User: The target is a GRAM domain-containing protein from the Chryseobacterium group.

Target sequence: MSSPIEIINSTNYIISGEISYMTVFCSSHYFFVKPNTNWESEKRGICPIVQVSAMIRTPRGVFTAKPFVSIGTAYSSFEVIQTRENVFCVTRSRNKTNKKSVILESSDHFF

Starting minibinder sequence: MTQKEIETVASKAFFIIQRGDRAALEKMKRELRQFSKADLRAILETLRGMLSEGDDPYARLLSSGETARELLEFLEERIAQ

The predicted pose of the binder on its target:
Amino acid sequence: MSSPIEIINSTNYIISGEISYMTVFCSSHYFFVKPNTNWESEKRGICPIVQVSAMIRTPRGVFTAKPFVSIGTAYSSFEVIQTRENVFCVTRSRNKTNKKSVILESSDHFF
Amino acid sequence: MTQKEIETVASKAFFIIQRGDRAALEKMKRELRQFSKADLRAILETLRGMLSEGDDPYARLLSSGETARELLEFLEERIAQ
């Protein structure tokens, strides 16, 4: 039994995107995620994921993140991050509930 | 349809609008013809919420673009008939 797919939006912008699967028998999932929030899919079957892509709407325009690409993965948690001004990527999340359990070091203290 | 299914369909519509993909828009219209009027109302309401989310200048440009207008008009016409 597979976990739902989670998309973590670690940007200050809305994001939308597509989750693509290895086989044509598994329809793509689409997501819309508010700034600094999480999204979860409904439970899904065992279809391996081959791509997670995202577009980020900013005041300067819509930017396409560097997608997560794989030959097929059962990993189910992904994060959209901003790596520098107007540059974004989709990556595997470090934790299942990254937003809930992680306090960003740079935001809490001057260490 | 469940609320989650409605959200997925609206998210696909939003993604197509944001890309401005004409071929995907036409395919989306064909897919939407399969839903009941009640489901289409829920999809439209959800999509309008997504289009109005945020308050930046690009959100307004996107909402008034041709792809958005075509898809919203299609939904409204289907619901009215």

Advisor: All structures and binding changes here are computed rather than measured, and reflect how a structure prediction model judges each variant's interface.

User: Is G to S at position 54 likely to make the binder stickier toward the target?

Advisor: No, likely about unchanged. The binder's G54 sits in a loop and only grazes the target's R57, while serine rests against it. Nearby, binder E53 gains a salt bridge with target K34 but loses its contact with F32 and its backbone hydrogen bond to R57, and binder Y58 slips off R57. The gains and losses may cancel. The starting design remains the current lead.

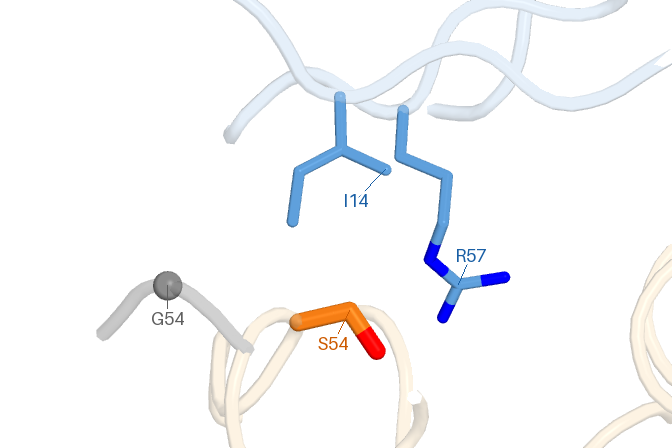
G to S at position 54 near target I14 and R57, with the old binder laid onto the new pose, the old side chain gray, the new one orange and target residues blue. These views use one predicted model apiece and draw its polar contacts as dashes; the discussion ignores those that don't recur across predictions.

User: Do K to L at position 12, Q to E at 18 and E to L at 53 bring about stronger predicted binding than the current lead's?

Advisor: No, predicted binding weakens sharply, and the model cannot place the binder reliably. In the lead's first helix, K12 lies against target Y30, while Q18 hydrogen-bonds to target S16 and touches M55 and V62. The loop residue E53 meets target F32, K34 and R57. The swaps remove charges at 12 and 53 and add one beside nonpolar target residues, but their effects cannot be separated. All are dropped.

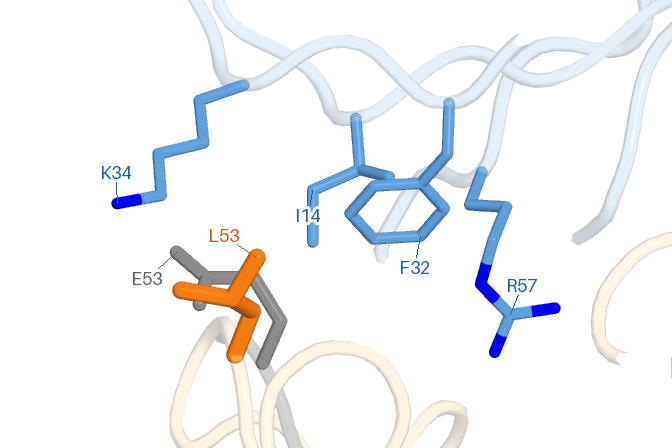
E to L at position 53, with target I14, F32, K34 and R57.

User: Does the variant with S to L at position 11, Q to W at 18 and E to D at 53 lose predicted affinity?

Advisor: Yes, much of it is predicted to go, and no dependable pose emerges. Binder S11, in the first helix, sits against the target's aromatic Y30 and F31. Leucine and tryptophan add bulk to this helix's contact face, while aspartate shortens the reach of position 53. Any of these could spoil the fit, and the lead stays as it is.

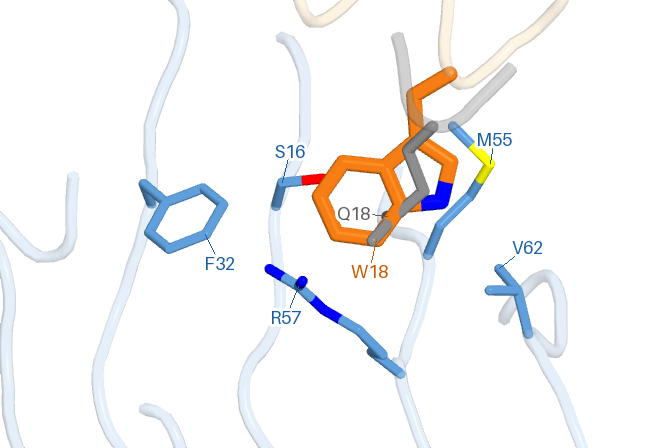
Q to W at position 18, with target S16, F32, M55, R57 and V62.

User: Is A to S at position 59 likely to make the binder stickier?

Advisor: No, likely less sticky. Binder A59, in the fourth helix, hardly reaches target R57. Serine forms a hydrogen bond with it, while binder F15 loses touch with target S16. These small changes do not clearly explain the decline, but they show that an extra hydrogen bond need not improve a design. Alanine stays.

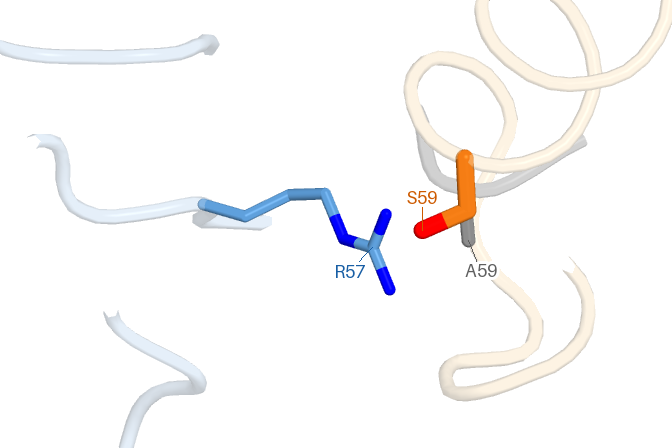
A to S at position 59, with target R57.

User: Does A to E at position 59 bring about stronger binding in the model?

Advisor: No, modelled binding roughly matches the lead's. Glutamate could in principle pair with target R57, but it makes no lasting contact with the target. Binder E53 also loses its backbone hydrogen bond to R57, and binder Y58 leaves R57 and G61, at little apparent cost. The swap is not kept.

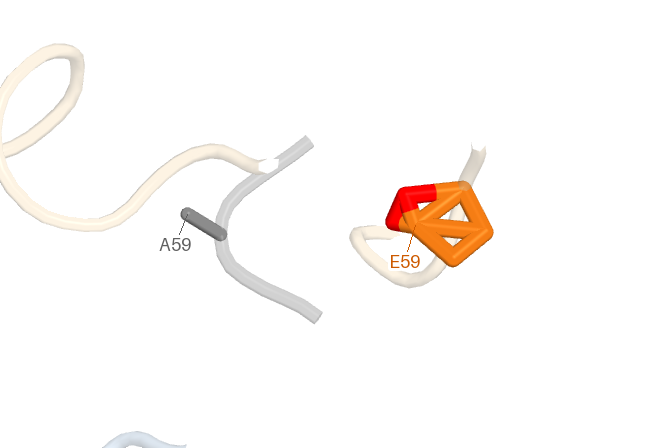
A to E at position 59, with the old binder laid onto the new pose and no target residue close enough to draw.

User: Does the variant with only S to V at position 11 lose predicted affinity?

Advisor: Yes, the predicted loss is large, and the binder's placement becomes uncertain. Serine fits against target Y30 and F31. Valine might seem a good partner for aromatic rings, but it is larger and branches close to the backbone, so it probably crowds a spot where the helix approaches the target closely. The lead keeps its serine.

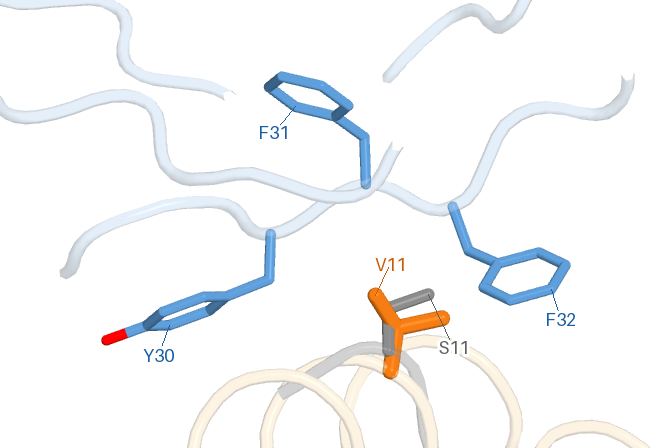
S to V at position 11, with target Y30, F31 and F32.

User: Is F to E at position 15 likely to make the binder stickier?

Advisor: No, likely far less sticky. Binder F15, in the first helix, spreads its ring over target S16, G17, E18, Y30 and M55. Glutamate only brushes that patch. The target's G17 has no side chain, which plausibly leaves a flat surface for a ring to cover. Glutamate gives up that cover and may also be repelled by the target's E18. Phenylalanine stays.

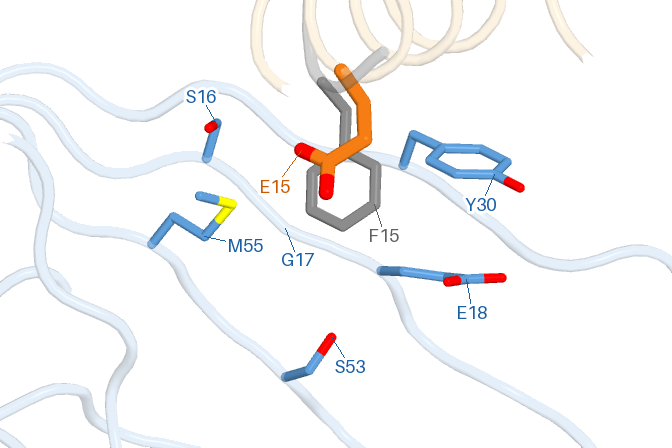
F to E at position 15, with target S16, G17, E18, Y30, S53 and M55.

User: Does F to Y at position 14 bring about stronger predicted binding than the lead's?

Advisor: Yes, stronger binding is predicted. Binder F14, in the first helix, nestles against target S16 and F32. Tyrosine keeps both contacts, and its hydroxyl allows a hydrogen bond to target R57. The benefit probably comes from adding a polar link while preserving the ring's fit. This variant becomes the current lead.

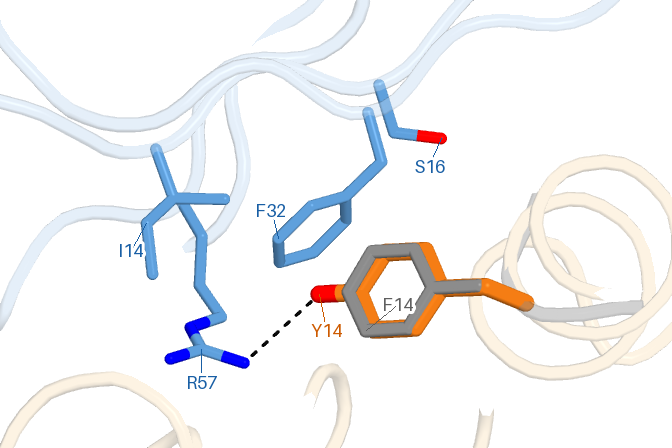
F to Y at position 14, with target I14, S16, F32 and R57.

User: Does the variant with K to T at position 4, K to Q at 12 and E to R at 53 lose predicted affinity?

Advisor: Yes, predicted affinity falls steeply, with no trustworthy pose. In the current lead, binder K4 hydrogen-bonds to the backbone of target E40, K12 leans on Y30, and E53 forms a salt bridge with K34. Threonine may be too short to reach E40, and arginine would bring a positive charge near target K34 and R57. No single swap can be blamed, and none is kept.

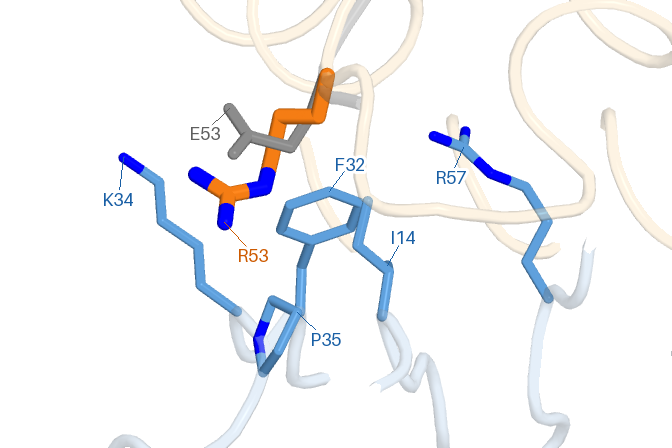
E to R at position 53, with the variant laid onto the earlier pose, beside target I14, F32, K34, P35 and R57.

User: Are M to I at position 50, E to W at 53 and Y to K at 58 likely to make the binder stickier?

Advisor: No, likely less sticky. Isoleucine, in the binder's third helix, keeps methionine's contact with target F32 and adds a backbone hydrogen bond to R57. Tryptophan reaches target P35 but gives up F32 and the salt bridge with K34. In the fourth helix, lysine touches target R57 and V62, where tyrosine touched R57 and G61. The lost charge pair and the new positive charge beside R57 are both possible causes. The lead is unchanged.

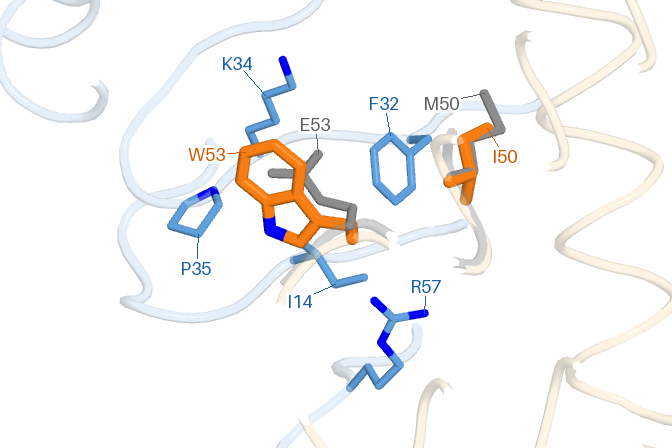
E to W at position 53 and M to I at 50, with target I14, F32, K34, P35 and R57.

User: Do K to Y at position 12, F to W at 15 and R to P at 19 bring about stronger modelled binding?

Advisor: No, modelled binding is much weaker, and the binder finds no convincing position. In the lead, K12 and F15 both meet target Y30, and R19 lies against target M55. Bigger side chains could crowd Y30, and proline could distort the first helix because it lacks a backbone hydrogen to donate. These possibilities are untested individually, and the swaps are discarded.

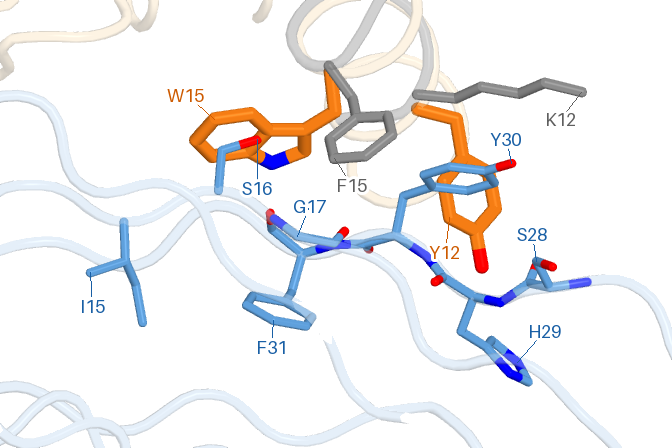
F to W at position 15 and K to Y at 12, with the variant laid onto the earlier pose, beside target I15, S16, G17, S28, H29, Y30 and F31.

User: Does the variant with F to M at position 15, Q to K at 18 and E to D at 53 lose predicted affinity?

Advisor: Yes, a large loss is predicted, and the binder shifts on the target. Methionine covers much of phenylalanine's patch, trading target E18 for S16. Lysine keeps target M55 but loses V62. Aspartate only skims target R57, giving up I14, F32 and the K34 salt bridge, and binder R19 comes off M55. The loosening is widespread and cannot be pinned on one swap. The lead stands.

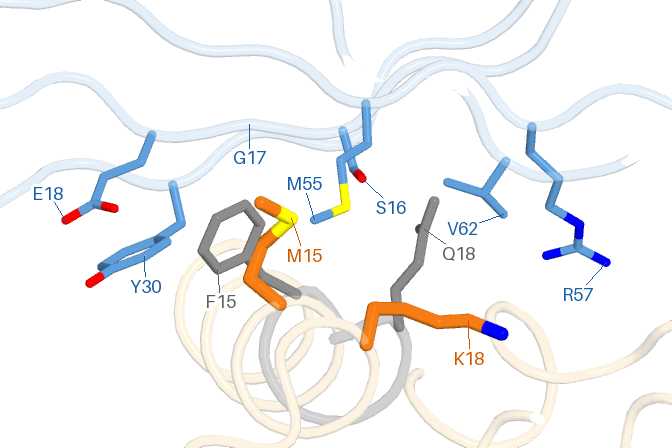
F to M at position 15 and Q to K at 18, with target S16, G17, E18, Y30, M55, R57 and V62.

User: Is S to L at position 11, on its own, likely to make the binder stickier?

Advisor: No, likely far less sticky, with no reliable pose. Like valine, leucine appears too large for serine's place against target Y30 and F31. This swap alone might account for the earlier step that included it, so that step says little about its other swaps. Serine is retained.

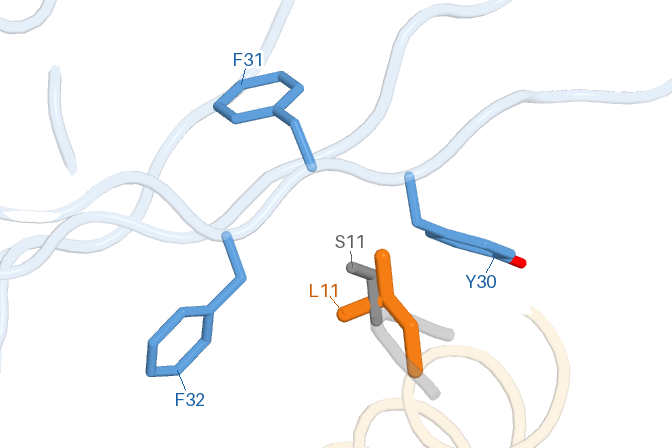
S to L at position 11, with target Y30, F31 and F32.

User: Do T to N at position 8, S to A at 11 and K to R at 12 bring about stronger predicted binding?

Advisor: Yes, predicted binding strengthens. Binder T8, in the first helix, scarcely meets target Y30, whereas asparagine rests on H29 and hydrogen-bonds to the Y30 backbone. Alanine keeps serine's contacts with Y30 and F31, consistent with a need for a small side chain, and arginine lies on Y30 as lysine does. The new hydrogen bond is a plausible contributor, but this step does not isolate it. All three swaps enter the current lead.

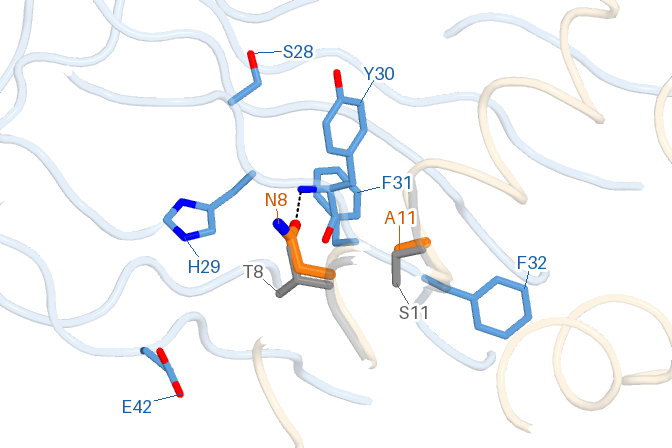
S to A at position 11 and T to N at 8, with target S28, H29, Y30, F31, F32 and E42.

User: Does the variant with E to A at position 5, R to I at 12 and L to M at 51 lose predicted affinity?

Advisor: Yes, predicted affinity drops greatly. Alanine removes a negative charge near target E42, which might be expected to help, and makes no stable contact. Isoleucine still touches target Y30, and methionine in the third helix, like leucine, only grazes target R57. Binder F15 loses target S16. The contacts do not explain so large a fall, and the swaps are left behind.

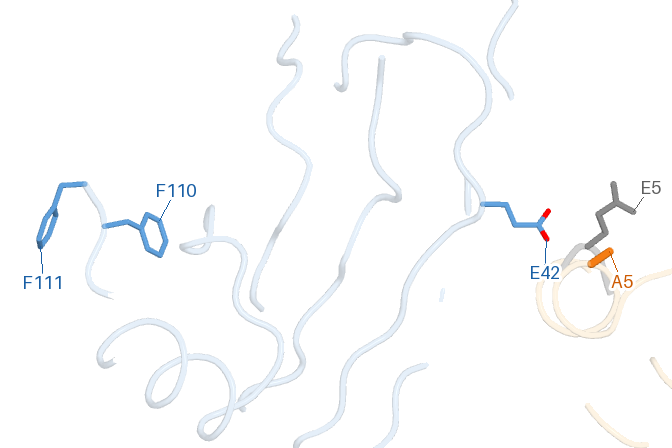
E to A at position 5, with target E42, F110 and F111.

User: Is R to K at position 12 likely to make the binder stickier?

Advisor: No, likely about the same. Both long, positively charged side chains lie against target Y30. This suggests that the earlier gain comes from N8, A11 or both, with little owed to arginine. The lead keeps R12.

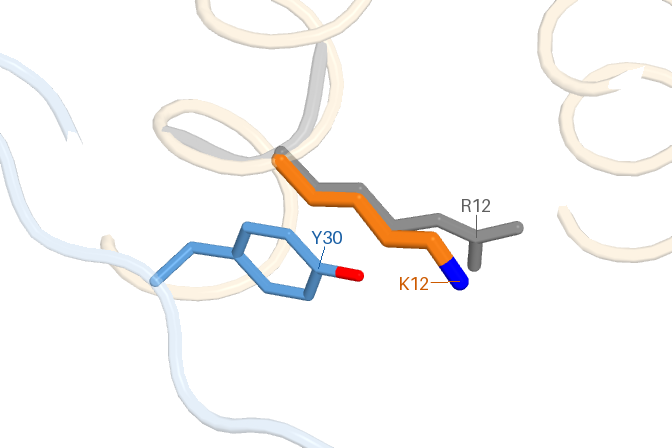
R to K at position 12, with target Y30.

User: Which design is best overall, and what does this target want?

Advisor: The best carries T to N at position 8, S to A at 11, K to R at 12 and F to Y at 14. It is predicted to bind better than the starting design, and its interface is modelled with confidence.

Final sequence: MTQKEIENVAARAYFIIQRGDRAALEKMKRELRQFSKADLRAILETLRGMLSEGDDPYARLLSSGETARELLEFLEERIAQ

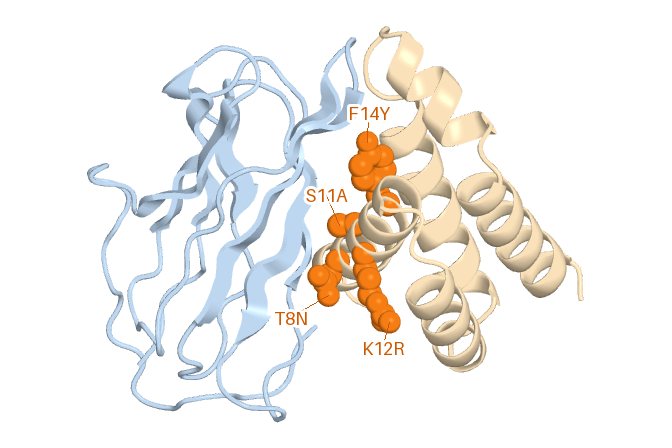
The whole final complex, with the target pale blue, the binder pale orange and the side chains that differ from the start as orange spheres.

The predictions favor a binder whose first helix lies closely across the target's strands. They call for a small residue, alanine or serine, at position 11 against target Y30 and F31, and phenylalanine at 15 over target G17, Y30 and M55. At 14 they prefer tyrosine, which contacts target S16 and F32 while bonding to R57. Lysine and arginine serve about equally at 12. Asparagine at 8 reaches the target's Y30 backbone, though its benefit is seen only alongside other swaps.

Around this core, binder Q18 and R19 cover target M55, M50 meets F32, and Y58 lies on R57, G61 and V62. Binder E53 and D56 pair with the target's positive K34 and R57. Keeping these is the cautious choice, though none is tested alone.

The predictions argue most strongly against valine or leucine at 11 and glutamate at 15, and also against serine at 59. Serine at 54 and glutamate at 59 offer no clear predicted gain.